# Fitting a nanobody to ribosomal protein mL49

The surface this nanobody covers on mL49, a large ribosomal subunit protein from Mucoromycotina, is a set of strands and their neighbouring loops. It mixes charged and polar side chains with exposed tyrosine and isoleucines.

Target sequence: MLRSLTLLARRSYTTANNAPSYFVSRTSNNGIPVYTDFKNGGTQHLTIIRRIEGDAEALKNEIVALFPDAPSNFARVNPVNNHIILKGIHMNEIKEWLIQKGF

Starting nanobody: EVQLVESGGGLVQPGGSLTLSCAASGSISDFSIMAWYRQAPGKKRELVAEIFRNGDTDYMDSVKGRFTISRDNAKNSVYLQMNSLRAEDTAVYYCAAINYDADPYYTDHWGQGTLVTVSS

Nothing here is measured: all structures and changes in binding are a model's predictions. Residues are numbered sequentially along each chain, without an antibody numbering scheme. Every mutation is in the binder, and each mutant is compared with its parent, the best design so far.

## Mutant 1

What follows from asparagine in place of Tyr100 and threonine in place of Asp103, both in CDR3?

Predicted binding is weaker. Asn100 still touches target Ile48 and Ile85 but lacks the tyrosine's hydrogen bonds to target Asn78, Asn81 and His83. Thr103 trades a salt bridge with target Lys87 for a backbone hydrogen bond to Arg76. Either loss could matter.

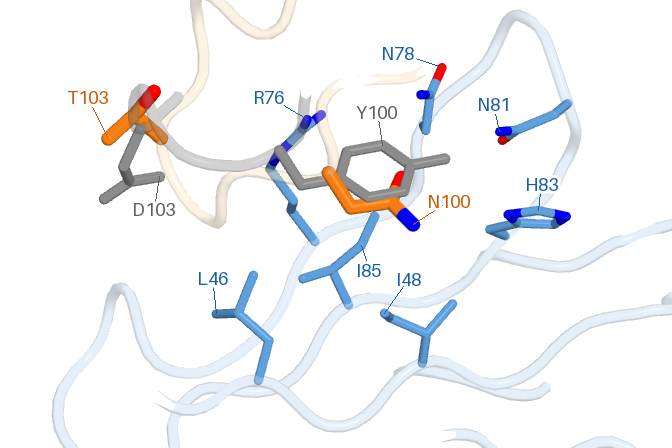
Asn100 and Thr103 near target Ile48, Arg76 and His83, with old side chains gray, new ones orange and target residues blue. The close-ups each come from a single predicted structure, whose polar contacts are dashed; the text follows the consensus of the predictions, so the two can differ.

## Mutant 2

How does CDR2 take tryptophan in place of Phe52 and lysine in place of Asp56?

Predicted affinity decreases sharply. Both original residues rest against target Tyr35, and Phe52 also meets target Arg50. The mutant cannot be placed reliably, so crowding or charge repulsion is only a guess.

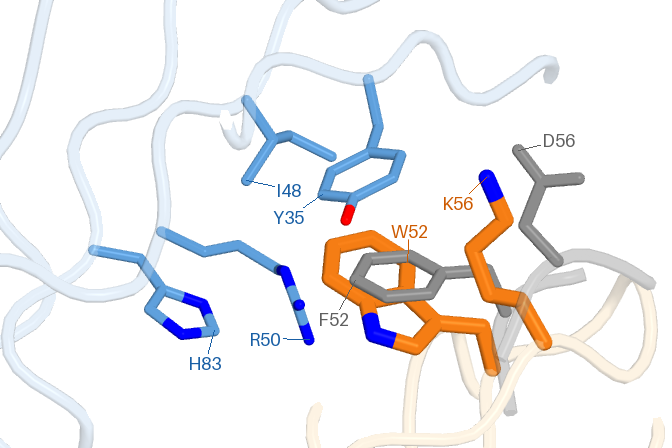
Trp52 and Lys56 with target Tyr35 and Arg50.

## Mutant 3

What about tyrosine in place of Arg53 and threonine in place of Asn54, also in CDR2?

The result is a predicted loss. The parent's Arg53 pairs with target Asp37 and hydrogen-bonds to the Phe38 backbone, while its Asn54 only grazes target Thr36. Losing the salt bridge is a plausible cause, though the mutant's placement is uncertain.

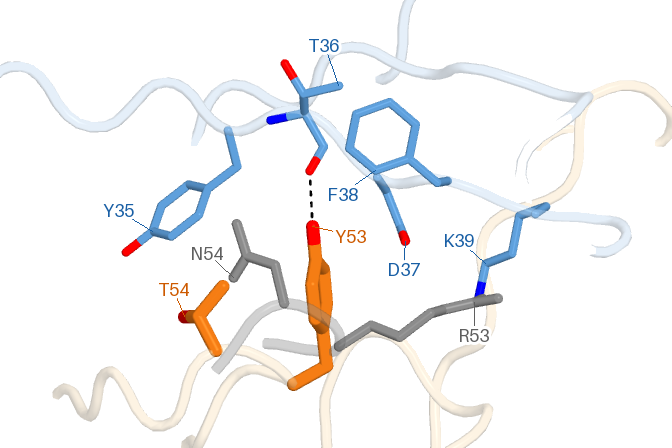
Tyr53 and Thr54 with target Thr36, Asp37 and Phe38.

## Mutant 4

What happens in CDR3 with proline in place of Ala102 and phenylalanine in place of Tyr106?

Predicted affinity decreases. Proline, which has no amide hydrogen, loses alanine's backbone hydrogen bond to target Arg76. Phe106 keeps target Asn78 but exchanges Pro79 for Arg76, Val77 and Ile85. The binder's Tyr100 also loses hydrogen bonds, suggesting a disturbed loop.

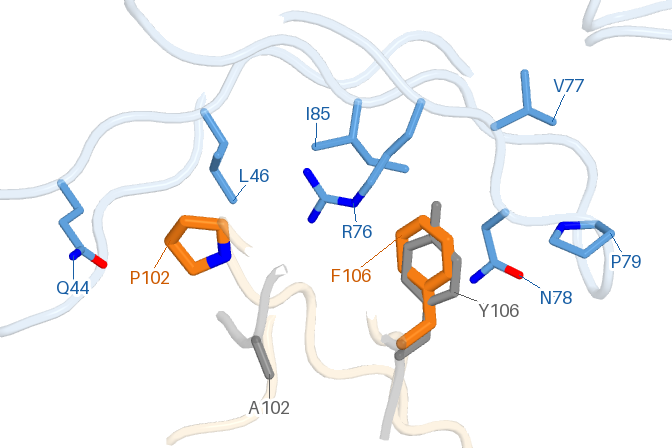
Pro102 and Phe106 with target Arg76, Asn78 and Pro79.

## Mutant 5

How does CDR3 fare with leucine in place of Tyr100 and serine in place of Asp108?

There is a large predicted loss. Leucine cannot supply tyrosine's side-chain hydrogen bonds, whereas Asp108 only brushes target Asn78 and Val80. That points tentatively to position 100, without a dependable structure to check.

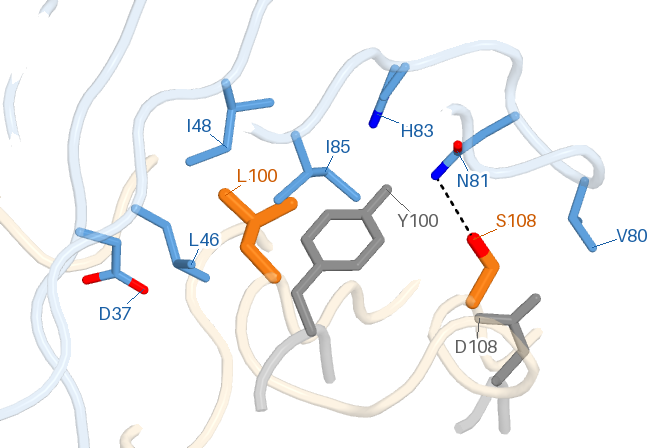
Leu100 and Ser108 with target Ile48, Val80 and His83.

## Mutant 6

What comes of glutamate in place of Phe52 and, in CDR3, methionine in place of Ile98?

Predicted binding is much weaker. Ile98 makes little contact in the parent, so the likelier cost is a charge replacing the ring against target Tyr35 and Arg50. The model settles on no clear arrangement.

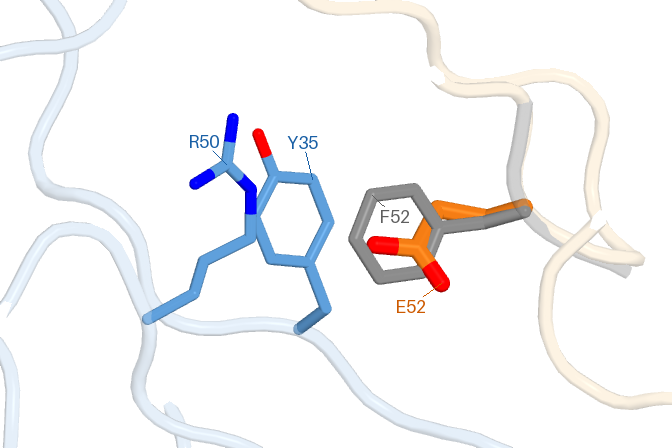
Glu52 with target Tyr35 and Arg50, the mutant overlaid on the parent's pose.

## Mutant 7

And valine in place of Phe52, with tyrosine in place of Arg53?

Predicted affinity decreases. Val52 retains contact with target Tyr35 and Arg50. Tyr53 lies against target Asp37 and bonds to the Thr36 backbone, but forms no salt bridge. That missing charge pair, along with contacts lost by binder Asp58, may explain the decline.

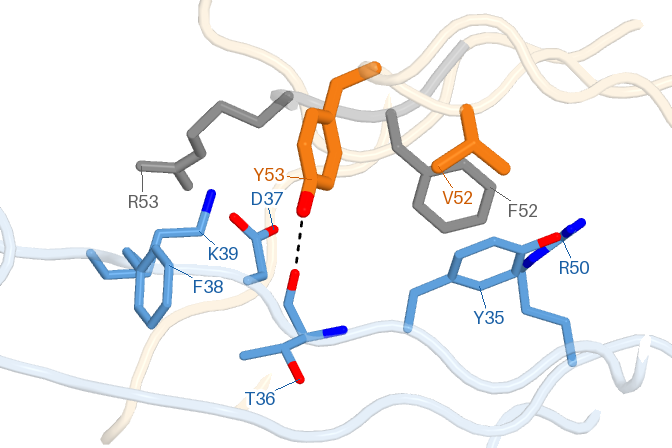
Val52 and Tyr53 with target Tyr35, Asp37 and Arg50.

## Mutant 8

What is the effect of tryptophan in place of Tyr100 and serine in place of Tyr106?

The predicted loss is large. Tryptophan may fit poorly among target Ile48, Asn78 and Ile85, and serine removes a ring from target Asn78 and Pro79. The mutant's own contacts remain unresolved.

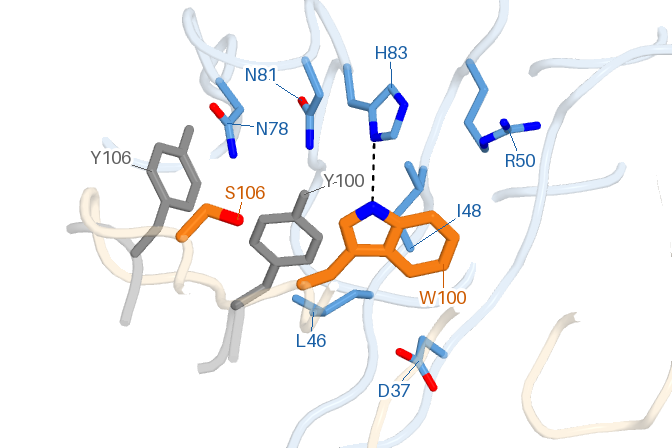
Trp100 and Ser106 with target Ile48, Asn78 and His83.

## Mutant 9

What if CDR2 has phenylalanine in place of Tyr59, and CDR3 methionine in place of Tyr100?

Binding is predicted to be weaker. Tyr59 bonds to target Arg51 through its backbone, which phenylalanine could also do. Suspicion therefore falls on losing Tyr100's ring and hydroxyl, although the modelled complex is unreliable.

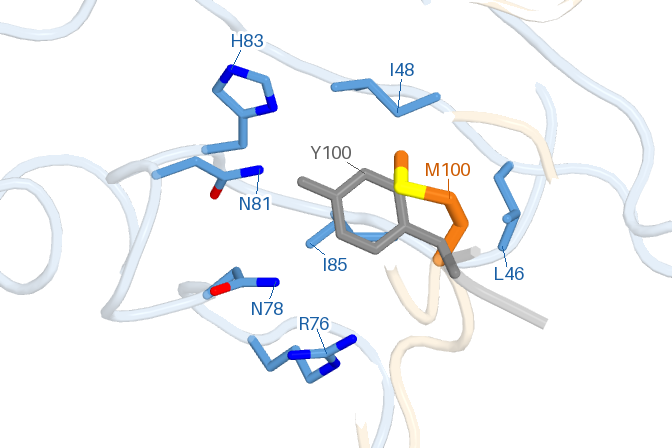
Met100 with target Ile48, Asn78, His83 and Ile85.

## Mutant 10

How does CDR3 respond to tyrosine in place of Ala102 and valine in place of Pro104?

Predicted binding is stronger. Tyr102 gives up alanine's backbone bond to target Arg76 but reaches Gln44, His45, Leu46 and Lys87. Where proline only skims target Arg76, valine sits against Ala75, Arg76, Ile85 and Lys87. Broader packing, perhaps helped by a freer backbone, probably outweighs the lost backbone bonds. Both mutations carry forward.

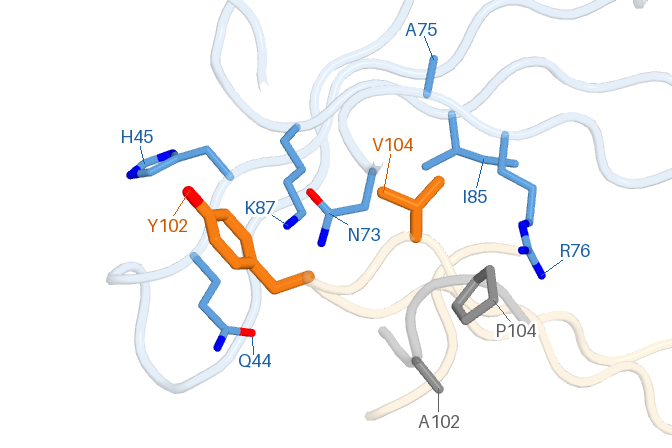
Tyr102 and Val104 with target Gln44, Arg76 and Lys87, the parent overlaid on the mutant's pose.

## Mutant 11

What results from alanine in place of Tyr102 and phenylalanine in place of Tyr106?

Predicted affinity is essentially unchanged, and the parent stays. Ala102 keeps only target Gln44, while Phe106 matches tyrosine's contacts with target Arg76, Asn78 and Pro79. Unless the effects cancel, the ring at 102 and hydroxyl at 106 seem dispensable, hinting that Val104 matters more in mutant 10.

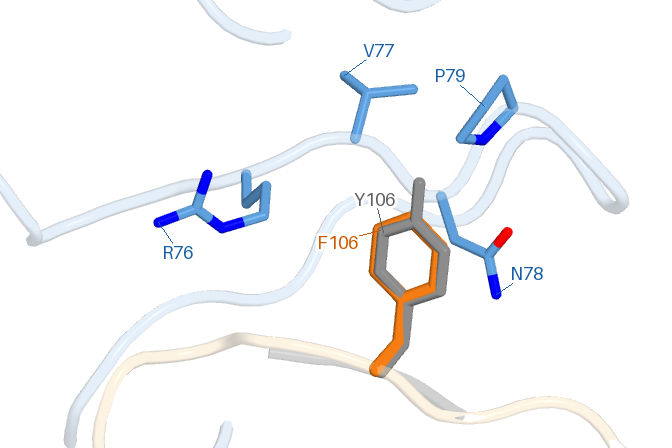
Phe106 with target Arg76, Asn78 and Pro79.

## Mutant 12

What about arginine in place of Tyr100 and histidine in place of Tyr106?

Predicted affinity decreases steeply. The parent's Tyr100 nestles among target Ile48, Asn78, His83 and Ile85, a setting that probably disfavors a flexible, charged side chain. Histidine offers target Arg76 and Pro79 a smaller, more polar ring. No trustworthy structure emerges to distinguish these explanations.

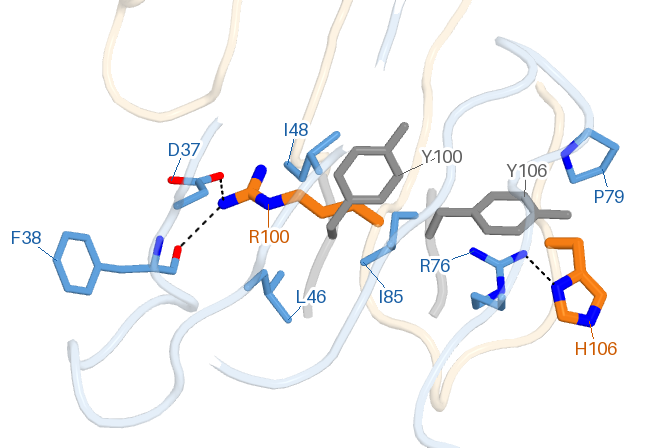
Arg100 and His106 with target Ile48, Arg76, Pro79 and Ile85.

## Mutant 13

What happens with threonine in place of Ser32 in CDR1 and aspartate in place of Asn99 in CDR3?

The pair brings a predicted gain. Thr32 keeps serine's hydrogen bond to target Asp37 and, with its extra methyl group, adds packing against Tyr35 and Asp37. Asp99 turns a hydrogen bond with target Lys39 into a salt bridge. Either may contribute, and both join the parent.

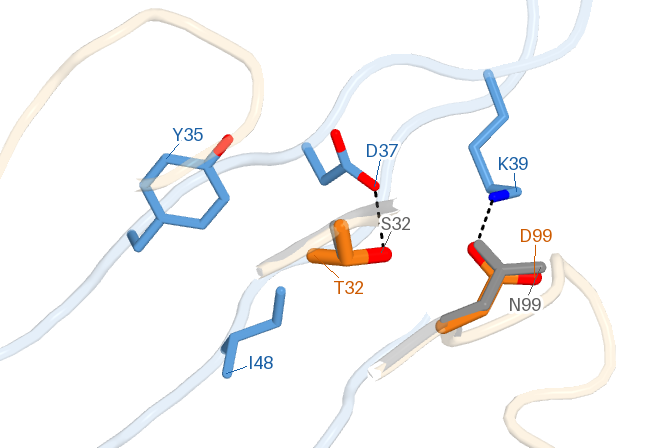
Thr32 and Asp99 with target Tyr35, Asp37 and Lys39.

## Mutant 14

How does the binder fare with valine in place of Asn54 and asparagine in place of Tyr106?

Predicted binding is far weaker. In this parent Asn54 leans on target Tyr35, whereas valine finds no lasting contact. Asn106 holds target Asn78 but lets go of Arg76 and Pro79. Packing lost in both loops is a likely cause.

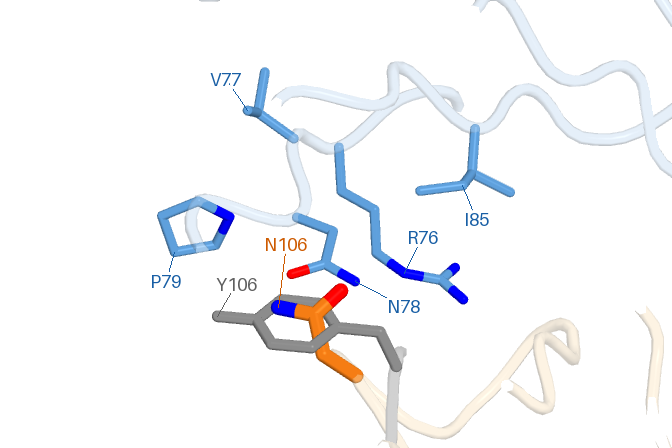
Asn106 with target Arg76, Asn78 and Pro79.

## Mutant 15

What follows in CDR3 from glutamine in place of Tyr105 and leucine in place of Tyr106?

A predicted loss results. Both tyrosines lie against target Arg76. Gln105 scarcely reaches it, and Leu106 retains only target Asn78. Flat aromatic rings often pack well against arginine and proline, which may be why they suit this patch.

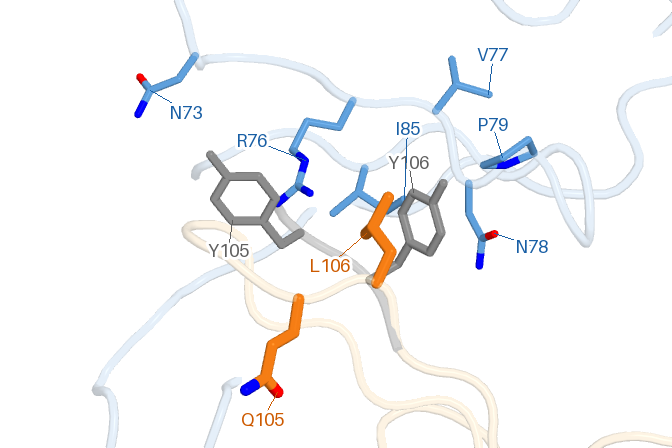
Gln105 and Leu106 with target Arg76, Asn78 and Pro79.

## Mutant 16

What comes of glycine in place of Phe52 and lysine in place of Arg53?

Predicted affinity decreases greatly. Lysine preserves the salt bridge with target Asp37, though not the backbone bond to Tyr35. Glycine leaves target Tyr35 and hardly meets Arg50, while binder Asp58 loses target Thr27 and Ser28. Removing the ring may unseat CDR2.

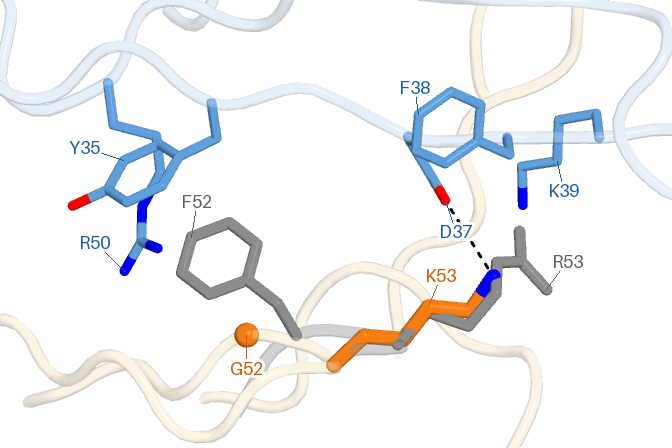
Gly52 and Lys53 with target Tyr35, Asp37 and Arg50.

## Mutant 17

How does CDR2 take serine in place of Asn54 and histidine in place of Asp58?

Binding is predicted to be much weaker. Asp58 forms salt bridges with target Arg50 and Arg51 and hydrogen bonds with Ser28; histidine merely rests against Arg51. Ser54 loses target Tyr35, as does binder Phe52. The missing negative charge probably matters, though it is not isolated here.

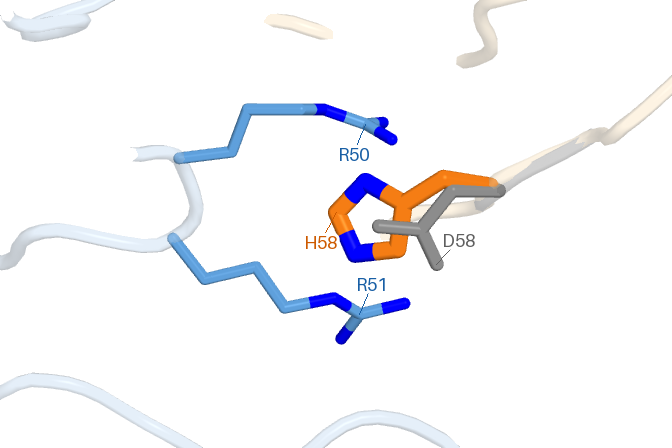
His58 with target Arg50 and Arg51, the parent overlaid on the mutant's pose.

## What this target wants

The best design is mutant 13, carrying Thr32, Asp99, Tyr102 and Val104. Its predicted binding is far stronger than the starting nanobody's, and its interface is modelled with confidence.

Final nanobody: EVQLVESGGGLVQPGGSLTLSCAASGSISDFTIMAWYRQAPGKKRELVAEIFRNGDTDYMDSVKGRFTISRDNAKNSVYLQMNSLRAEDTAVYYCAAIDYDYDVYYTDHWGQGTLVTVSS

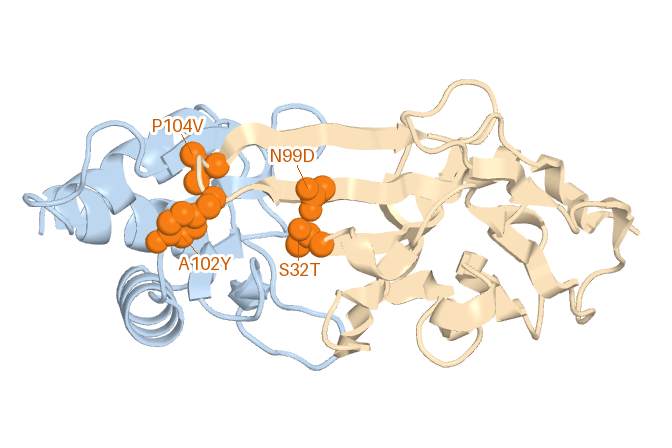
The final complex, with the target pale blue, the binder pale orange and side chains that differ from the start as orange spheres.

Because the mutations come in pairs, preferences at single positions are inferences. In CDR3, the predictions favor tyrosine at 100, combining packing against target Ile48 and Ile85 with hydrogen bonds to Asn78, Asn81 and His83. They also favor valine at 104 and aromatic rings at 105 and 106, around target Arg76. Phenylalanine appears sufficient at 106, as does alanine at 102.

Around target Tyr35, they favor threonine at binder position 32, phenylalanine at 52 and asparagine at 54. They also favor complementary charges: Arg53 facing target Asp37, Asp58 facing target Arg50 and Arg51, and Asp99 facing target Lys39.

The predictions argue against replacing binder Tyr100 or Phe52, removing those charge pairs, putting proline at 102, or giving position 106 a smaller, more polar or aliphatic side chain.